The target is a phage tail assembly protein from Burkholderiaceae, or possibly one domain of it: MNQPDEKTIPLRKPVKLGSGESEVVYDKLPLREPTAGELDKATSTGGSNIGIGITLIHLVSGLPKSAVEKLSQRDFAEANEYLAGFTDDGPTASAT

The starting antibody Fv, with its heavy and light chains each numbered sequentially: VH: QVQLVQSGAEVKKPGASVKVSCKASGYTFTRSYMHWVRQAPGQGLEWIGKIRTDTDVTHFNQKFEDRATLTVDRSTSTVYMELSSLRSEDTAVYYCAKNYKARFDYWGQGTTVTVSS VL: DIQMTQSPSSLSASVGDRVTITCRTSGNVLFRPAWYQQKPGKAPKLLIYNADTLADAVPSRFSGSGSGTDYTLTISSLQPEDFATYYCQHGGWGTSTFGGGTKVEIK

Structure prediction before any mutation:
């Protein structure tokens, strides 16, 4: 299945940072194909597979890391599934 | 059709190094990960590491981080796995495997590495 | 890193039996596990990916399910060619991990 070059995920659970008048609300997650440098930076920082995913989403979406850390598990999973479509070769293997 | 063809069996002494090749064909070699997995006799599968074939970015199982090296020759679509400071417990069949969305859809035939004095 | 605990380590079954193999992860996984079949002297073969989706040319008697930290592979009616060792696997952005394997033997 082909995937779009860009995707904005409407968040099932908006993310709120700060309080009172300084509160910032994130209700969308704009994603696109990562650059080679972004993938390298995210993966070379070490840490867990989940931590790499947080960093990659931060780099490609522009959302602060602290906001990405507050994404619902379903929104976080959807984001990583979309991004994984760019880091693997497509199924040329289906050609026989 | 996708093929991963590995180099032949190796016999090594403790303390030596081994370099196993995996030549890929039948798909777009760049923009993909090549993984290495080994299996000691009578044992389970053990993931060694991976390399991204266009950027050379690597990840390793912590167990192998200080002894394993992965390299790519893009002109021949070949990945190399080198394991240094060999011990008898490194005796295993070594596989390369093609990644697709975090799983291994094609595997090389395996390369037997025997480490004995 | 996520650890994969597979059970049982071995089982004996007869042709026609329903076989269930479990894989428990040490934490929630981001990329849902895959399952592999391996016969002696052969490379592993992908059976199931994304926890529940059959790979190409895999018989429909194989199925996968699960969520969170608990995943299962089921063979609904065991056939002679299904006596093999089965592995679950988790991959991610960085590292990958296999379960310890389940050897399915003829009773």
């Amino acid at each position: 299945m082909n995937q779009p070059d860009e995707k904005t995920i409407p968040l099932r659970k908006p993310v709120k940072l700060g309080s009172g008048e300084s509160e910032v609300v994130y209700d969308k997650l704009p994603l696109r194909e990562p650059t080679a440098g972004e993938l390298d930076k995210a993966t070379s920082t070490g840490g867990s597979n989940i931590g790499i995913g947080i960093t990659l989403i931060h780099l490609v979406s522009g959302l602060p890391k602290s906001a990405v850390e507050k994404l619902s598990q379903r929104d976080f999973a959807e984001a990583n599934e979309y991004l994984a479509g760019f880091t693997d070769d497509g199924p040329t293997a289906s050609a026989t | 059709q996708v093929q991963l063809v590995q180099s032949g069996a190796e016999v090594k002494k403790p303390g030596a190094s081994v370099k196993v090749s995996c030549k890929a064909s039948g798909y777009t070699f760049t923009r993909s990960y090549m993984h290495w997995v080994r299996q000691a006799p009578g044992q389970g599968l053990e993931w060694i590491g991976k390399i991204r074939t266009d950027t050379d970015v690597t990840h390793f199982n912590q167990k192998f981080e200080d002894r394993a090296t992965l390299t790519v020759d893009r002109s021949t679509s070949t990945v190399y796995m080198e394991l240094s400071s060999l011990r008898s417990e490194d005796t295993a069949v070594y596989y390369c495997a093609k990644n697709y969305k975090a799983r291994f859809d094609y595997w090389g035939q395996g390369t037997t590495v025997t480490v004995s004095s | 890193d996520i650890q994969m605990t597979q059970s049982p380590s071995s089982l004996s079954a007869s042709v026609g039996d329903r076989v269930t193999i479990t894989c428990r992860t040490s934490g929630n996984v981001l990329f849902r596990p895959a399952w592999y079949q391996q016969k002696p002297g052969k490379a592993p073969k992908l059976l199931i990916y994304n926890a529940d989706t059959l790979a190409d040319a895999v018989p429909s008697r194989f199925s996968g399910s699960g969520s969170g930290t608990d995943y299962t592979l089921t063979i609904s009616s065991l056939q002679p060619e299904d006596f093999a060792t089965y592995y679950c696997q988790h991959g991610g952005w960085g590292t990958s991990t296999f379960g310890g394997g389940t050897k399915v033997e003829i009773k």

All structures and binding outcomes here come from computer prediction, not from measurement.

What happens with heavy S32->D/heavy Y33->E/light L30->R/light G94->I?

This candidate is predicted to bind far more weakly than the starting sequence, and has no reliable pose. Heavy S32 and Y33 originally graze target T87, with Y33 also near D88, so acids here may be repelled. Light L30 rests against target F76 and N80, and the light G94 backbone hydrogen-bonds to target N49. Added charge or bulk could upset either site, but no single replacement can be blamed.

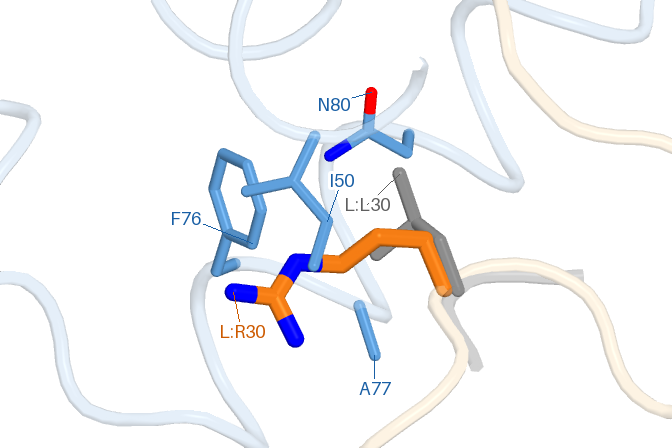
Light L30->R is laid onto the earlier pose near target I50, F76, A77 and N80, with the old side chain gray, the new one orange and target residues blue. The close-ups each come from a single predicted structure, whose polar contacts are dashed; a bond that most other predictions lack is treated as absent in the text.

What does light T95->S do?

Predicted binding is essentially unchanged, and the parent sequence stays. This CDR-L3 position hydrogen-bonds to target N49 through its backbone, which serine does equally well.

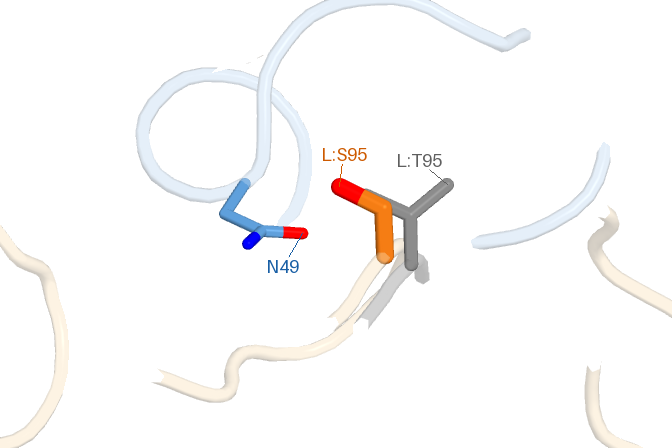
Light T95->S is shown beside target N49.

How does heavy Y33->W/light T95->S fare?

It is predicted to bind far more weakly. Heavy Y33, in CDR-H1, only brushes target L39, T87 and D88, and the candidate cannot be placed with confidence. Since the serine alone makes little difference, the larger tryptophan is the likely difficulty in this setting.

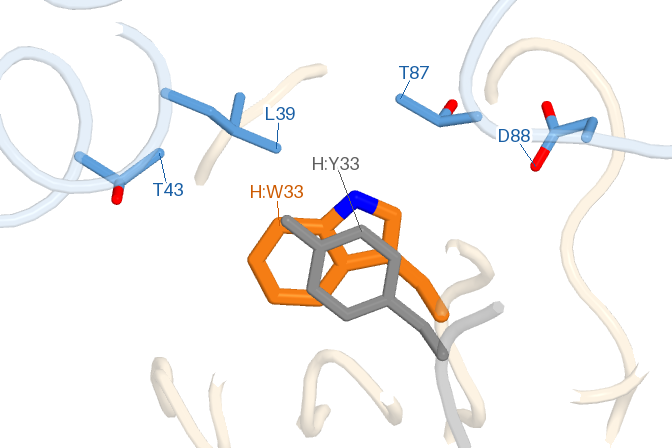
Heavy Y33->W is shown with target L39, T43, T87 and D88.

What comes of heavy Y33->W/heavy V57->E/heavy A102->F/light R32->L?

The candidate is predicted to bind more tightly and becomes the parent sequence. Two previously idle positions join the interface: heavy F102 in CDR-H3 lies against target A84 and T87, and light L32 in CDR-L1 against target Q73 and A77. Both plausibly help by covering helix surface with nonpolar side chains.

The pose shifts, and heavy R52 and H59 leave target L39 and T43. Heavy E57 lacks valine's contact with target D40, while heavy W33 just grazes target T87. The tryptophan's effect therefore seems to depend on its surroundings.

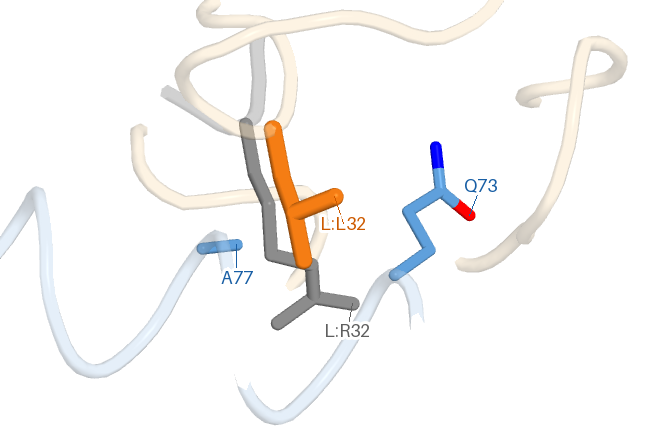
Light R32->L is shown near target Q73 and A77, with the old binder laid onto the new pose.

What is the effect of light G92->P?

Binding is predicted to be weaker. Proline presses against target N49, which glycine hardly reaches, but the pose moves. The backbone hydrogen bonds from light G94 to target N49 and from heavy K101 to target D88 disappear. CDR-L3 may need glycine's flexibility or small size here.

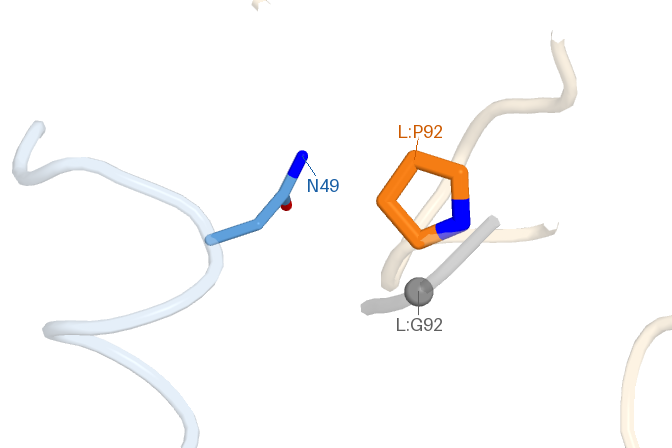
Light G92->P is shown beside target N49.

What about light G92->Y/light W93->F?

This pair is predicted to bind more weakly than the parent sequence. Light Y92 leans on target N49. Light F93 keeps tryptophan's contacts with target I52, L56 and T87 and adds T43, but gives up L39, L83 and A84. The smaller ring may fill this hydrophobic patch less well, though losing the glycine could also account for the result.

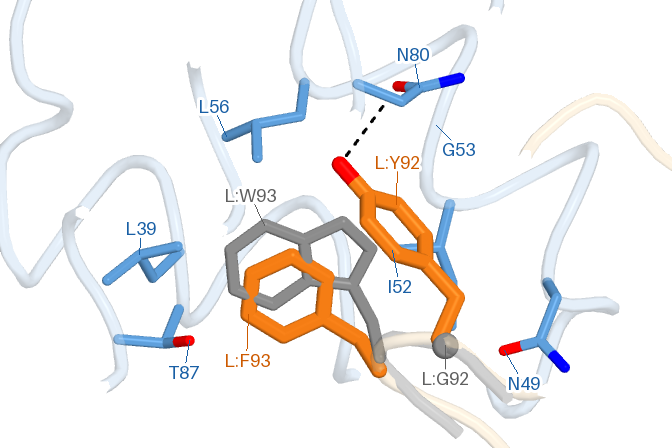
Light G92->Y/light W93->F is shown with target L39, N49, I52, L56, N80 and T87.

What follows from light L30->V?

The candidate is predicted to bind far more tightly, making it the new parent sequence. Valine keeps leucine's contacts with target N49, I50 and N80 but no longer reaches F76. Nearby, light W93 gains a hydrogen bond to target N80, and light T95 adds one to target N49. The shorter CDR-L1 side chain may let CDR-L3 settle into better polar pairings, outweighing some lost packing elsewhere.

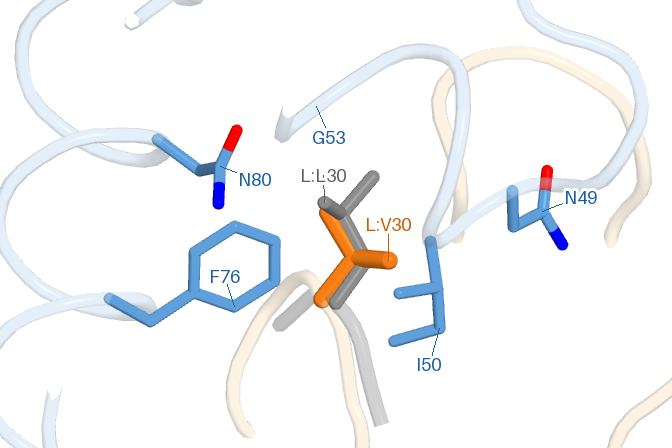
Light L30->V is shown with target N49, I50, G53, F76 and N80.

What does light T95->S do on this background?

The prediction is about level, so the replacement is not kept. Serine preserves both the backbone and side-chain hydrogen bonds to target N49, suggesting that threonine's methyl group is dispensable. Heavy K101 loses its backbone bond to target D88 at no evident cost.

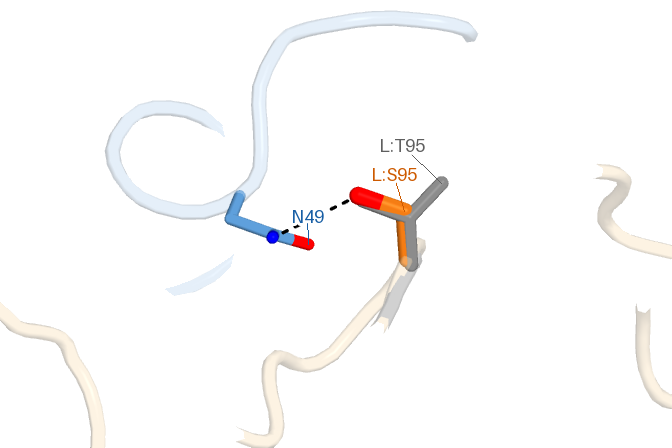
Light T95->S is shown next to target N49.

How does heavy R31->K/heavy Y106->F compare?

It is predicted to bind about as tightly as the parent sequence, which stands. Heavy position 31 stays positive and barely meets the target, arginine skimming T87 and lysine T87 and D88. Neither ring at heavy 106 makes a lasting contact, so these conservative replacements have little to disturb.

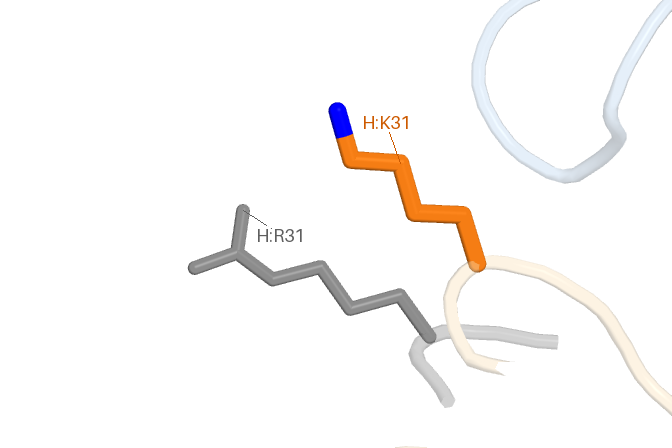
Heavy R31->K is shown, with no target residue close enough to be drawn.

What results from heavy N99->S/light D56->F?

Tighter binding is predicted, and both replacements are carried forward. Heavy S99 keeps asparagine's hydrogen bond to target D88 with a shorter side chain. In CDR-L2, light F56 lies against target A93 and S94, where aspartate had no steady contact.

CDR-H1 also engages the target's C-terminal tail: heavy Y27 meets P91, and the backbones of heavy R31 and W33 bond to D89 and D88. A more extensive hold on the tail probably explains the gain, though neither replacement is tested alone.

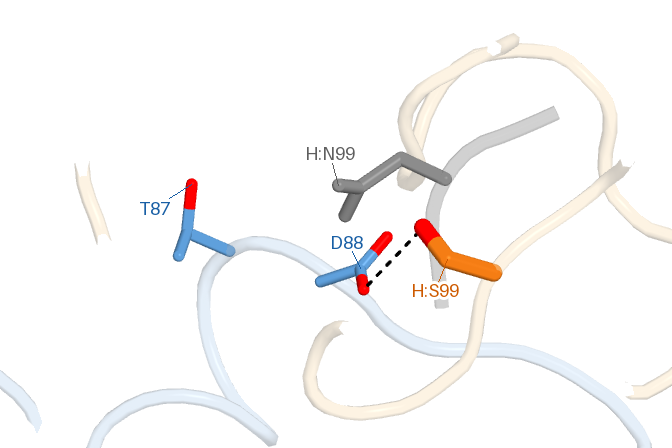
Heavy N99->S is shown with target T87 and D88.

And light T95->S in this parent sequence?

Predicted binding hardly moves, and threonine stays. Serine retains the backbone hydrogen bond to target N49 but loses the side-chain one, which suggests that the latter contributes little.

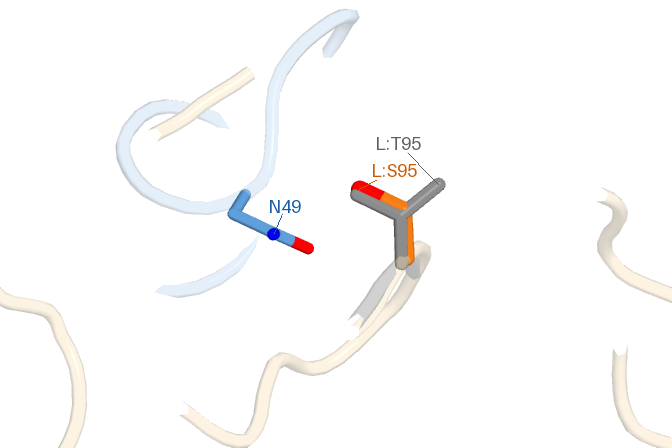
Light T95->S is shown alongside target N49.

What happens with heavy D105->V/light F31->V/light G94->A/light T95->S?

The candidate is predicted to bind more tightly and takes over as the parent sequence. Heavy V105 touches target A93 where aspartate touched T92, and it removes a negative charge near an acidic tail. Light V31 keeps target E81 and trades phenylalanine's N80 and A84 contacts for A77, while heavy F102 picks up N80. Light A94 and S95 preserve the hydrogen bonds to target N49.

The smaller light 31 side chain may allow a closer fit along the helix, although some heavy-chain contacts with target D88 and D89 lapse. The credit belongs to the combination.

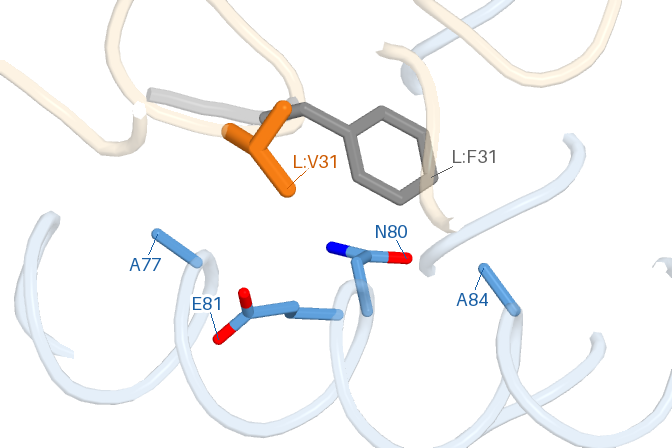
Light F31->V is shown with target A77, N80, E81 and A84.

What is the effect of heavy Y106->W?

There is no clear change in predicted binding, and tyrosine is retained. By now this CDR-H3 tyrosine rests on target P91 and A93 and hydrogen-bonds to the S94 backbone. Tryptophan keeps only P91, so contact with the proline may be enough.

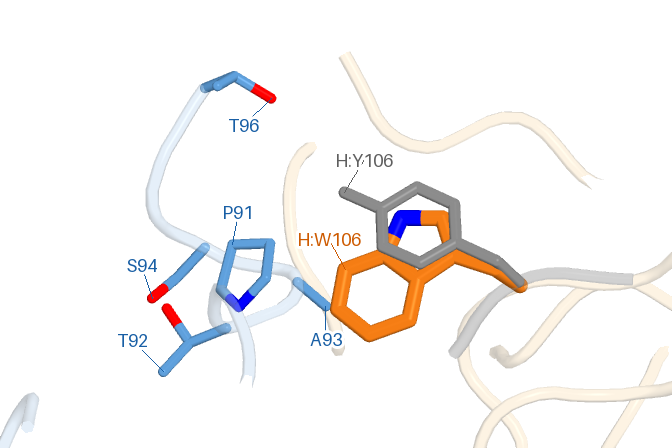
Heavy Y106->W is shown with target P91, T92, A93 and S94.

How does light L32->S/light N50->Y fare?

It is predicted to bind more weakly. Light L32 lies along target Q73 and R74, and serine loses both. Light Y50 meets target A77 but gives up asparagine's hydrogen bond to E81, and the salt bridge from heavy R103 to target E81 also goes. Either lost packing or lost polar partners could be responsible.

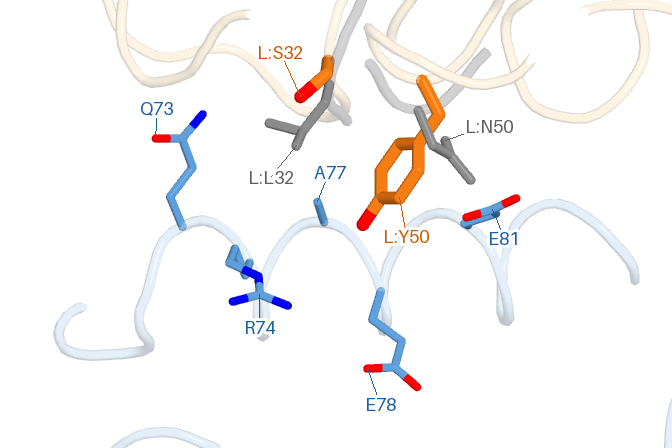
Light L32->S/light N50->Y is shown with target Q73, R74, A77 and E81.

What comes of heavy Y27->H/heavy Y106->W/light D52->Y/light G92->L?

The prediction is for weaker binding. Heavy H27 loses tyrosine's contact with target P91, while heavy W106 again holds only that proline. Light Y52 merely brushes target R74, with which aspartate forms a salt bridge, and light L92 puts bulk against target N49. Because W106 alone is neutral, the other replacements are the likelier causes.

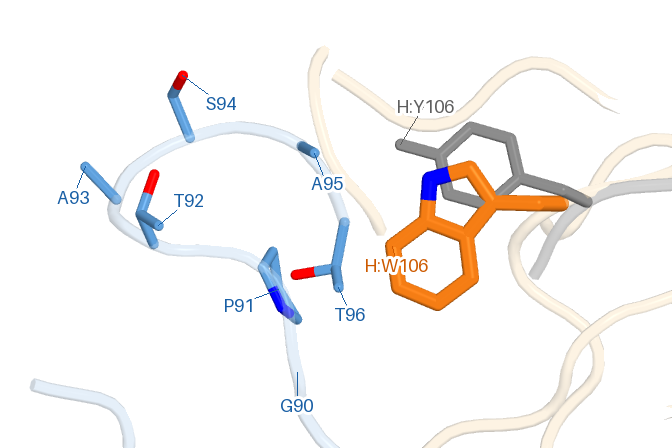
Heavy Y106->W is shown along the target tail from G90 to T96.

What about heavy F102->L/heavy Y106->W?

Predicted binding stays roughly the same, as does the parent sequence. Heavy L102 still covers target A84 but lets go of N80, and heavy W106 keeps target P91 without A93 or S94. Position 102 appears to accept a sizeable aliphatic side chain in place of a ring.

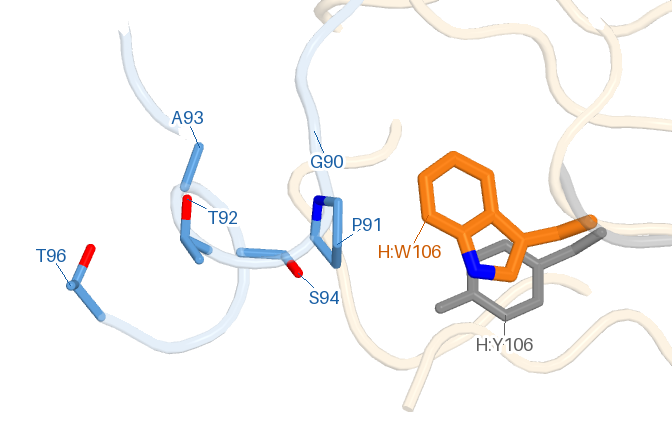
Heavy Y106->W is shown near target G90, P91, T92, A93 and S94.

What does heavy Y100->L/light V29->T/light D52->L/light W93->Y do?

This candidate is predicted to bind more weakly. Light L52 forfeits the salt bridge to target R74. Light Y93 keeps the hydrogen bonds to target N49 and N80 and adds contact with G53, but no longer reaches L83 or A84. Heavy L100 meets target D89 and G90 instead of T92, and light 29 remains marginal. The lost charge pair and smaller ring are plausible causes, though neither is isolated.

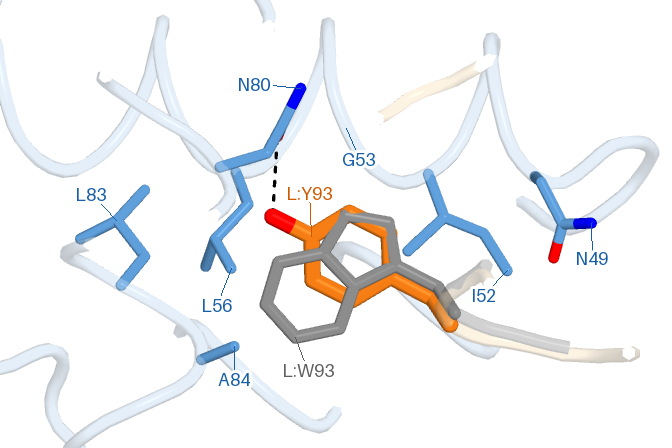
Light W93->Y is shown with target N49, I52, G53, L56, N80, L83 and A84.

The best design overall is predicted to bind far more tightly than the start, with a confidently modelled interface. It carries heavy Y33->W/V57->E/N99->S/A102->F/D105->V and light L30->V/F31->V/R32->L/D56->F/G94->A/T95->S.

Its sequence is: VH: QVQLVQSGAEVKKPGASVKVSCKASGYTFTRSWMHWVRQAPGQGLEWIGKIRTDTDETHFNQKFEDRATLTVDRSTSTVYMELSSLRSEDTAVYYCAKSYKFRFVYWGQGTTVTVSS VL: DIQMTQSPSSLSASVGDRVTITCRTSGNVVVLPAWYQQKPGKAPKLLIYNADTLAFAVPSRFSGSGSGTDYTLTISSLQPEDFATYYCQHGGWASSTFGGGTKVEIK

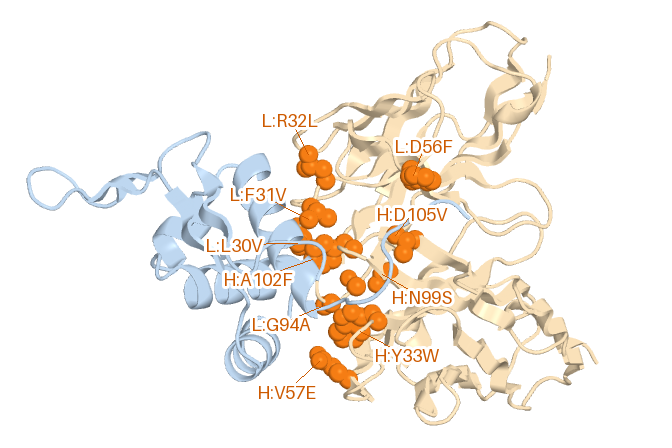
The final complex is shown with the target pale blue, the binder pale orange and the side chains that differ from the start as orange spheres.

What does this target want from a binder?

On the target's helices, the predictions favor tryptophan at light 93, covering target I52, L56, L83 and A84 and hydrogen-bonding to N80. The CDR-L3 backbone should pair with target N49, with glycine at light 92, a small residue at 94 and either serine or threonine at 95. Valine at light 30 is the clearest single gain. The favored designs also have valine at light 31, leucine at light 32 and phenylalanine or leucine at heavy 102, while light D52 pairs with target R74, and light N50 and heavy R103 with target E81.

Along the tail, they favor hydrogen bonds to target D88 and D89 from heavy S99 and the CDR-H1 backbone. They also favor nonpolar cover for target P91 to A95 from valine at heavy 105 and rings at heavy 27, heavy 106 and light 56.

The predictions argue against replacing light G92. From combined replacements, they also caution against smaller rings at light 93, acids at heavy 32 and 33, and removing the partners of target R74 and E81.